User: The target is the addiction module toxin RelE from Lactobacillales: MIEYQVKKSKAFDRDMERISVYLSKANYYDSTIKEIFETLYKDLTRLRTSPRIGARLSHKTTVDNDYRYLVSGQYLIFYKVFEKEKLVRVYHVYHGKENYLVKLKLL
The starting minibinder is: RPVSPMFLLFQVLYGHQEEDSTEEMVERRLRLADALLERMSRGDKEAFVAYASDPENRRRLQELVRRAIRRIESEEGYAALAERIIAIVRRAAR

Structure prediction before any mutation:
Amino acid sequence: MIEYQVKKSKAFDRDMERISVYLSKANYYDSTIKEIFETLYKDLTRLRTSPRIGARLSHKTTVDNDYRYLVSGQYLIFYKVFEKEKLVRVYHVYHGKENYLVKLKLL
Amino acid sequence: RPVSPMFLLFQVLYGHQEEDSTEEMVERRLRLADALLERMSRGDKEAFVAYASDPENRRRLQELVRRAIRRIESEEGYAALAERIIAIVRRAAR
């Protein structure tokens, strides 16, 4: 079985921090925040063996791009597949209701 | 600028310097997260935030977890590692 290396960018880490601060300020229980984060990190492991499980973002914009996104609860994980290197690079995580096309500069 | 205890916990468990993100290693870190949250009082969570907010202290916890997590074979092992971490943050809070 071919496995891909999954690397998370510093931008992804900053997005995770922003999400946790938002959820804490919204008074979510620690247990709820834990479950959200657990789901995100578990879904990332799926990319090791199924790197193309996420949908192509090109369906949502006229701007040419190589992004894919994986749905993880209420969040979308934005990543790219580098086939030659057998590498998945994870760039961002946004809530599905955010203006992620604007934030990714794809409008 | 409040620092989220959950963010710091997950940075200790999954920071960008983490090892290979195999499903097994992710599951082990989730089991440790459960053990920690089950055992930390409100005061322990405050002590954890104070300790892990220092980048060097956070790195020390990351290294402790990295070395220990691969050898755990039981729930008692996760509990023991969780109690080691809690003891560290308690001692630093004195």
């Amino acid at each position: 079985m071919i496995e891909y290396q999954v690397k998370k960018s510093k931008a992804f880490d900053r997005d995770m921090e922003r999400i946790s601060v938002y959820l804490s300020k919204a008074n979510y229980y620690d247990s709820t925040i834990k479950e959200i984060f657990e789901t995100l990190y578990k879904d990332l492991t799926r990319l090791r063996t199924s790197p193309r499980i996420g949908a192509r973002l090109s369906h949502k914009t006229t701007v040419d791009n190589d992004y894919r996104y994986l749905v993880s609860g209420q969040y979308l994980i934005f990543y790219k597949v580098f086939e030659k290197e057998k590498l998945v690079r994870v760039y961002h995580v946004y809530h599905g209701k955010e203006n992620y096309l604007v934030k990714l500069k794809l409008l | 600028r409040p620092v989220s205890p959950m963010f710091l916990l997950f940075q200790v468990l999954y920071g960008h310097q983490e090892e290979d993100s195999t499903e097994e290693m992710v599951e082990r870190r989730l089991r440790l997260a459960d053990a920690l949250l089950e055992r930390m009082s409100r005061g322990d969570k405050e002590a954890f935030v104070a300790y892990a907010s220092d980048p060097e202290n956070r790195r020390r916890l990351q290294e402790l977890v990295r070395r220990a997590i691969r050898r755990i074979e039981s729930e008692e092992g996760y509990a023991a590692l969780a109690e080691r971490i809690i003891a560290i943050v308690r001692r630093a809070a004195r």
Where do they meet?

Model: The binder's first two helices lie against a helical face of RelE, beside a strand. There, target Met16, Ile33, Phe37 and Tyr41 offer nonpolar surface among the charged Glu17, Asp30, Lys34, Glu38, Lys42 and Arg48. Every structure and binding outcome here is computed rather than measured.

User: Binder Leu30, in helix 2, rests against target Glu38 and Lys42. If Leu30→Ser were built, would it beat the starting design?

Model: Most likely, by a large predicted margin. Serine hydrogen-bonds to target Lys34 and Glu38, suggesting that a small polar group suits this charged patch better than leucine. This mutant becomes the current lead.

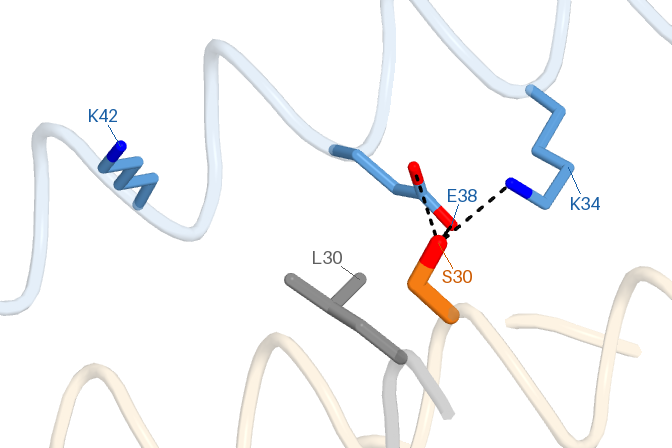
Leu30→Ser, with the old side chain gray, the new one orange, and target Lys34, Glu38 and Lys42 blue. Throughout, dashed lines are the polar contacts of just the one model drawn; the description keeps to bonds found in a majority of the models.

User: Binder Phe10, in helix 1, touches target Lys34, Phe37, Glu38 and Tyr41. Would Phe10→Met be preferred?

Model: No, the current lead is predicted to bind better. Methionine keeps only target Phe37, apparently with too little gained elsewhere to compensate.

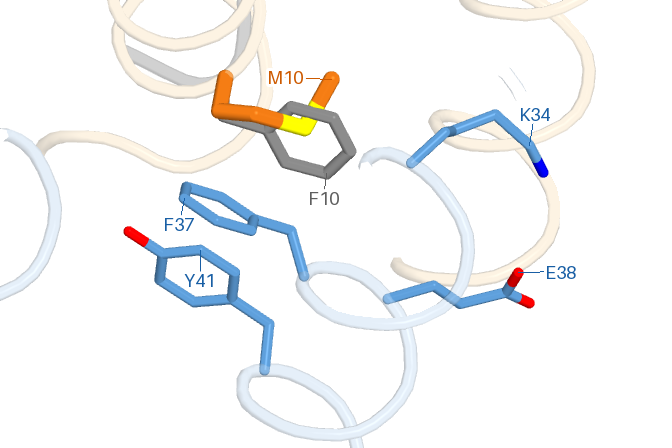
Phe10→Met beside target Lys34, Phe37, Glu38 and Tyr41.

User: Binder Pro2 grazes target Val21, binder Glu18 makes a backbone hydrogen bond to target Arg48, and binder Leu37 meets target Asp30. Do Pro2→Leu, Glu18→Ser and Leu37→Asn together strengthen binding?

Model: No, predicted binding is far weaker. The new residues make glancing contact at most, and binder Lys45 loses its salt bridge to target Asp30. No single substitution can be blamed.

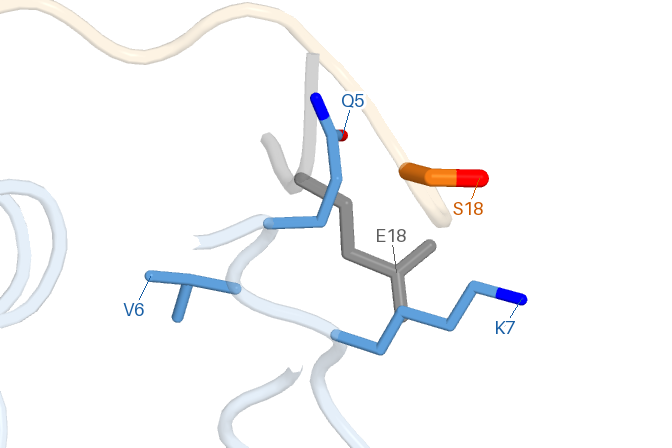
Glu18→Ser near target Gln5, Val6 and Lys7, with the old binder overlaid on the new pose.

User: Is Leu37→His, at that helix 2 contact with target Asp30, worse than the current lead?

Model: Yes, it is predicted to be worse. Histidine touches target Asp30, Ser31 and Lys34, but binder Ser30 and Ala33 lose hold of that lysine, which may outweigh the gain.

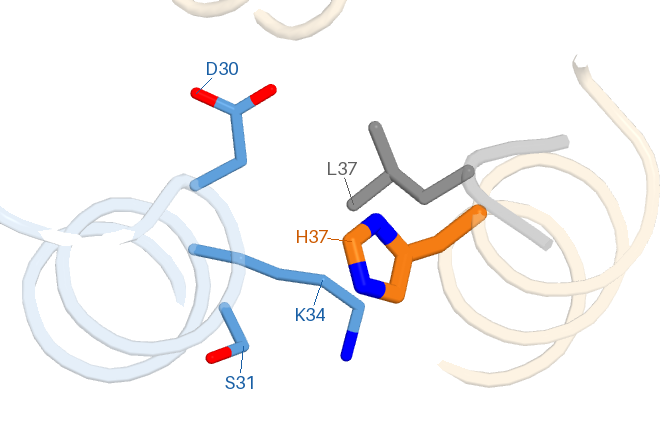
Leu37→His beside target Asp30, Ser31 and Lys34.

User: Binder Pro5, in helix 1, has no lasting target contact. How does binding shift, if at all, with Pro5→Phe?

Model: It shifts upward in the prediction. Phenylalanine lies against target Asp30, binder Arg1 pairs with target Glu17, and binder Phe7's backbone bonds to target Ser20. The binder's N-terminal end may sit more snugly. This becomes the current lead.

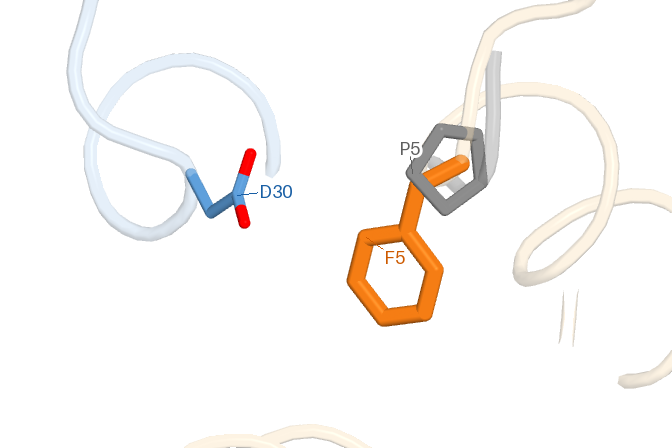
Pro5→Phe beside target Asp30.

User: Binder Met6 nestles against target Asp30, Ile33 and Lys34. What follows from Met6→Gln?

Model: Decline, predicted to be large. Glutamine bonds to target Asp30's backbone and retains target Ile33, but loses the lysine. This spot probably prefers a nonpolar side chain to an amide.

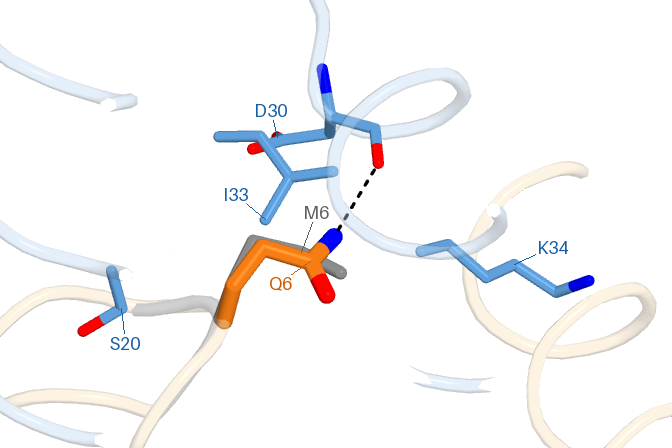
Met6→Gln with target Ser20, Asp30, Ile33 and Lys34.

User: Binder Phe7's ring covers target Met16 and Glu17. Would Phe7→Lys beat the current lead?

Model: Probably not; it is expected to fall far short. Lysine touches both residues, but binder Arg1 loses its salt bridge to target Glu17. The added positive charge may unsettle that pairing.

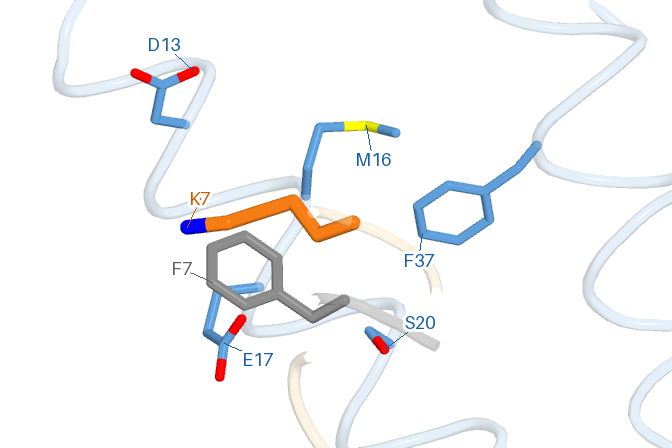
Phe7→Lys with target Asp13, Met16, Glu17, Ser20 and Phe37.

User: Binder Val26, in helix 2, touches target Lys42. Would Val26→Met be preferred?

Model: No, neither is predicted to bind better. The longer methionine also reaches target Tyr41 and Thr45, without evident benefit, so valine stays.

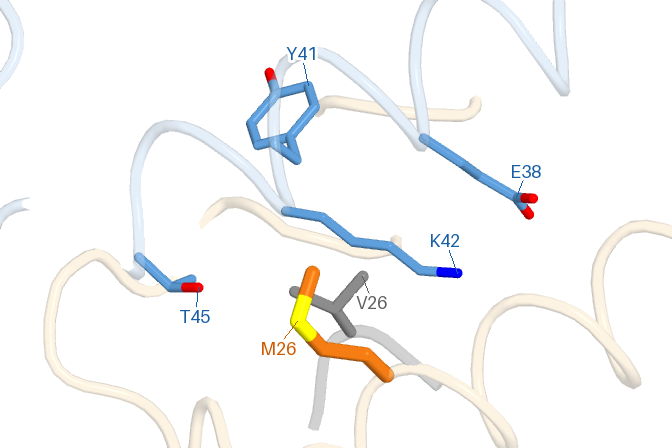
Val26→Met with target Glu38, Tyr41, Lys42 and Thr45.

User: Binder Pro2, in the opening loop, brushes target Glu17 and Val21. Is Pro2→Val predicted to bind more strongly?

Model: No, it appears comparable. Valine settles against target Val21, probably too peripheral a contact to matter.

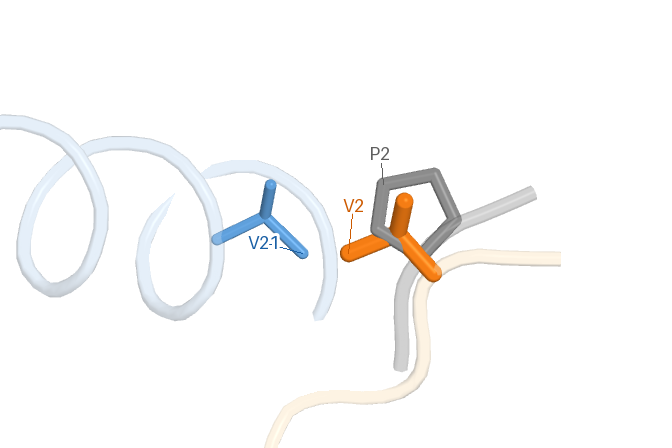
Pro2→Val beside target Val21.

User: Binder Phe5 touches target Asp30, binder Gln17 lacks a steady partner, and binder Val26 meets target Lys42. Is the mutant with Phe5→Arg, Gln17→Phe and Val26→Arg worse?

Model: No, it is predicted to be better, and becomes the current lead. Binder Arg5 forms a salt bridge with target Asp30, while binder Phe17 reaches from helix 1 to target Val6, Lys8, Tyr41 and Leu44. These gains may offset placing binder Arg26 against the like-charged target Lys42, though the contributions cannot be separated.

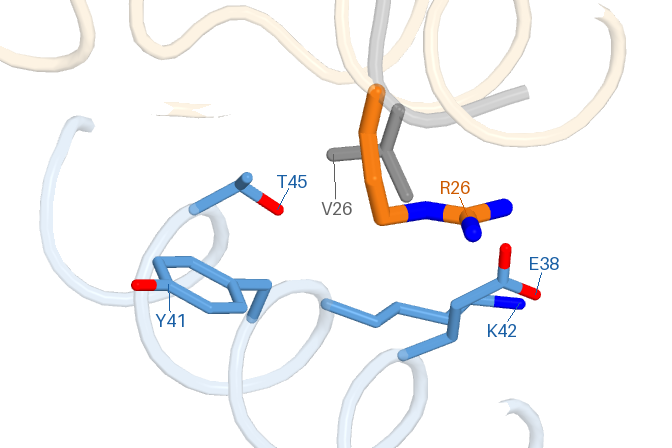
Val26→Arg with target Glu38, Tyr41, Lys42 and Thr45.

User: Binder Arg5 and Asp34 pair with target Asp30 and Lys34 respectively, and binder loop residue Ser21 touches target Arg48. How does binding respond to Arg5→Thr, Ser21→Tyr and Asp34→Val?

Model: Predicted binding shifts downward. Tyrosine hydrogen-bonds to target Arg48 and valine touches target Lys34, but threonine disengages. Losing both salt bridges plausibly costs more than the combination gains.

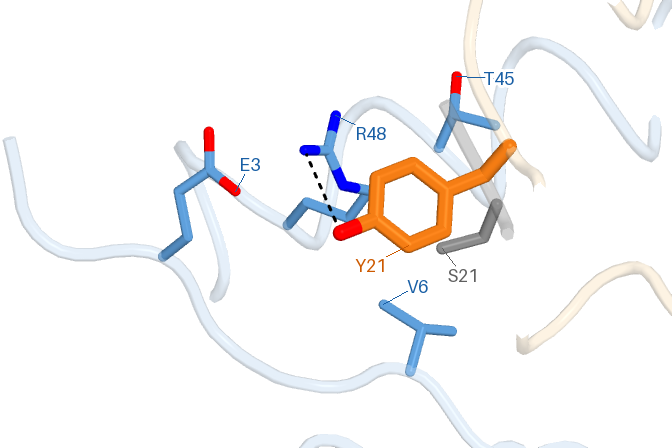
Ser21→Tyr with target Glu3, Val6, Thr45 and Arg48.

User: Binder Phe10 still spans target Lys34, Phe37, Glu38 and Tyr41. What is the consequence of Phe10→Ser?

Model: Essentially none is predicted. Serine keeps only target Phe37, but binder Gln11 and Tyr14 gain hydrogen bonds to target Asp13 and Glu38 respectively. These may supply compensation that methionine lacked in an earlier lead.

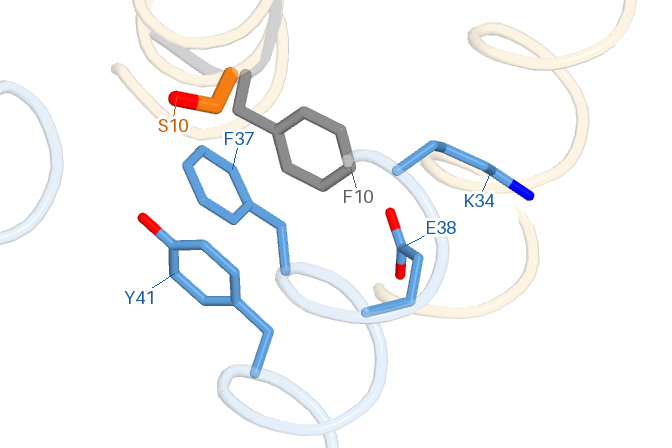
Phe10→Ser beside target Lys34, Phe37, Glu38 and Tyr41.

User: Binder loop residue Ser4 hydrogen-bonds to target Ser20 and Ser24. Would Ser4→Thr beat the current lead?

Model: Probably not; they are modelled as even. Threonine keeps the bond to target Ser20 and trades the other for contact with target Val21, seemingly a fair exchange.

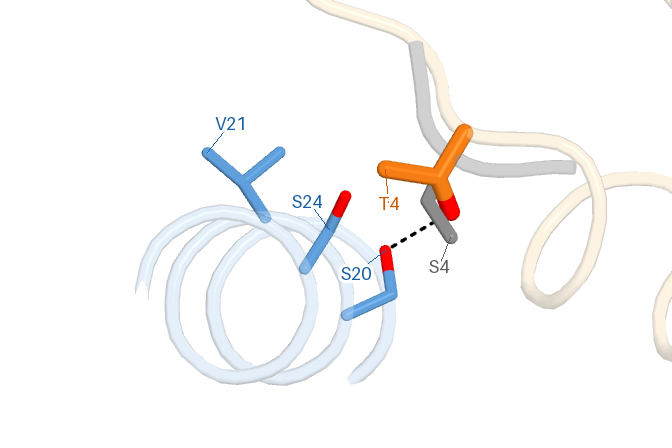
Ser4→Thr beside target Ser20, Val21 and Ser24.

User: Binder Ser21 leans on target Arg48. Would Ser21→Ala be preferred?

Model: No, predicted binding is similar. Alanine only skims target Val6, Thr45 and Arg48, so the serine hydroxyl probably contributes little.

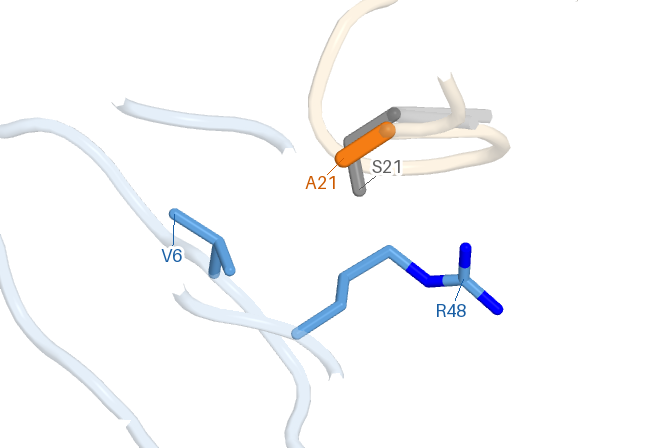
Ser21→Ala near target Val6 and Arg48.

User: Back at the binder's contact with target Met16 and Glu17, is Phe7→Tyr predicted to bind more strongly?

Model: No, it appears comparable. Tyrosine preserves both contacts and the backbone bond to target Ser20, and its hydroxyl seems to add little.

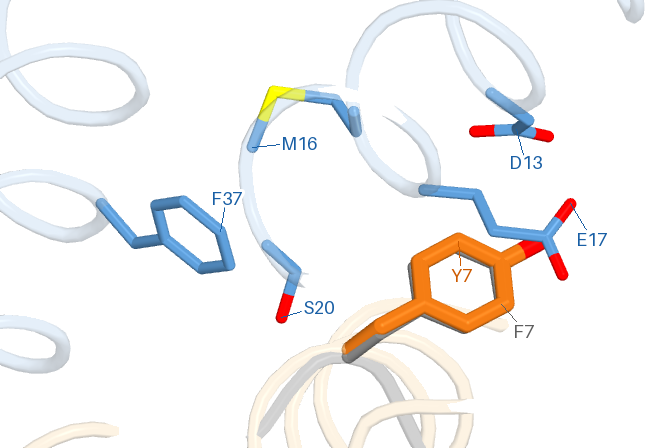
Phe7→Tyr with target Asp13, Met16, Glu17, Ser20 and Phe37.

User: Binder Tyr14, in helix 1, lies against target Tyr41. Is Tyr14→Leu worse?

Model: Yes, far worse in the prediction. Leucine touches target Glu38 and Tyr41, but binder Ser4 loses target Ser20 as contacts along helix 1 rearrange. The aromatic ring may help position that helix.

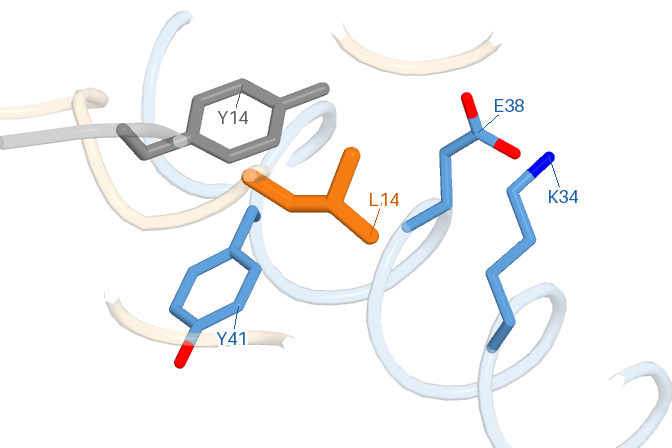
Tyr14→Leu near target Lys34, Glu38 and Tyr41, with the old binder overlaid on the new pose.

User: Binder Ser4 bonds to target Ser20 and Ser24, binder Glu18 meets target Lys7 and Lys8's backbone, and binder Lys45, in helix 3, pairs with target Asp30. Do Ser4→Pro, Glu18→Lys and Lys45→Met shift binding?

Model: No appreciable shift is predicted. Proline touches target Ser20 and Val21, lysine meets target Gln5 and the like-charged Lys7, and methionine finds no partner. The contacts do not explain why these polar losses are tolerated.

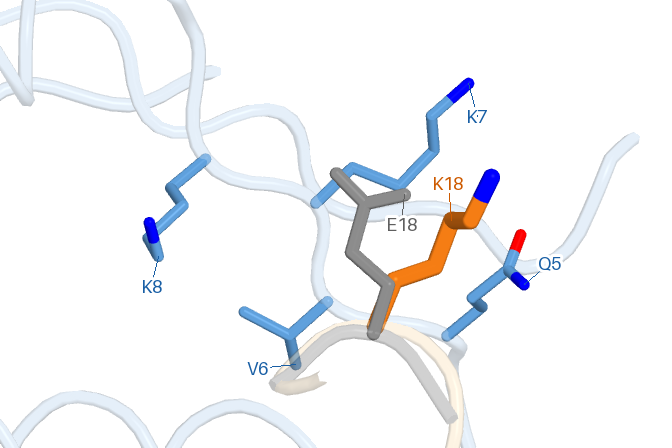
Glu18→Lys beside target Gln5, Val6, Lys7 and Lys8.

User: What is the consequence of Phe7→Asp, replacing the binder's ring on target Met16 and Glu17?

Model: Practically none is predicted. Aspartate keeps the backbone bond to target Ser20, but loses target Met16 and sits near the negative target Glu17. Contacts alone do not explain why it fares so much better than lysine.

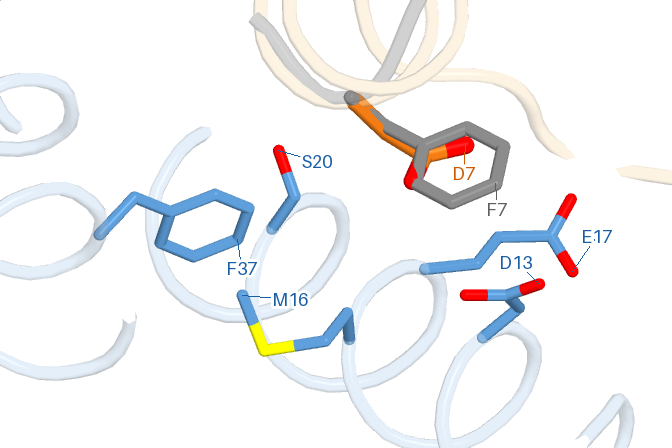
Phe7→Asp with target Asp13, Met16, Glu17, Ser20 and Phe37.

User: Which design ranks highest, and what does this target want?

Model: The current lead, predicted to bind far better than the start, carries Pro5→Arg, Gln17→Phe, Val26→Arg and Leu30→Ser: RPVSRMFLLFQVLYGHFEEDSTEEMRERRSRLADALLERMSRGDKEAFVAYASDPENRRRLQELVRRAIRRIESEEGYAALAERIIAIVRRAAR

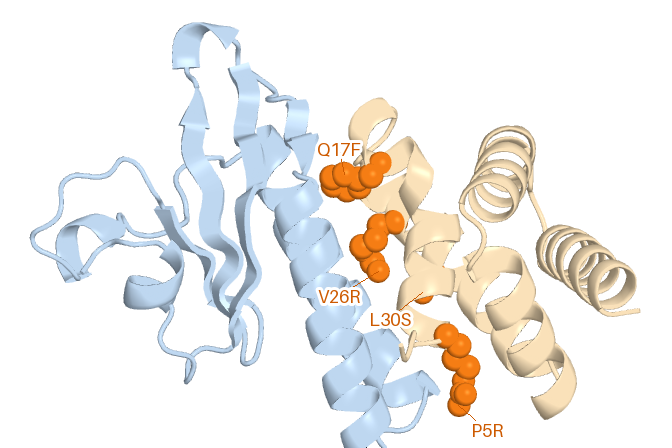
The final complex, with the target pale blue, the binder pale orange and side chains that differ from the start as orange spheres.

Along binder helix 1, the predictions favor nonpolar Met6 against target Ile33 and aromatic Tyr14 against target Tyr41. They also favor a side chain at position 5 that reaches target Asp30. Binder Phe17 extends the interface to the target's strand, though it is supported only in combination. On helix 2, they favor small, polar Ser30 bonding to target Lys34 and Glu38, with binder Leu37 and perhaps Asp34 retained.

In the binder, they disfavor glutamine at 6, lysine at 7, methionine at 10, leucine at 14 and histidine at 37. Positions 7 and 10 do not strictly need a ring, and positions 2, 4 and 21 tolerate modest changes without predicted gain.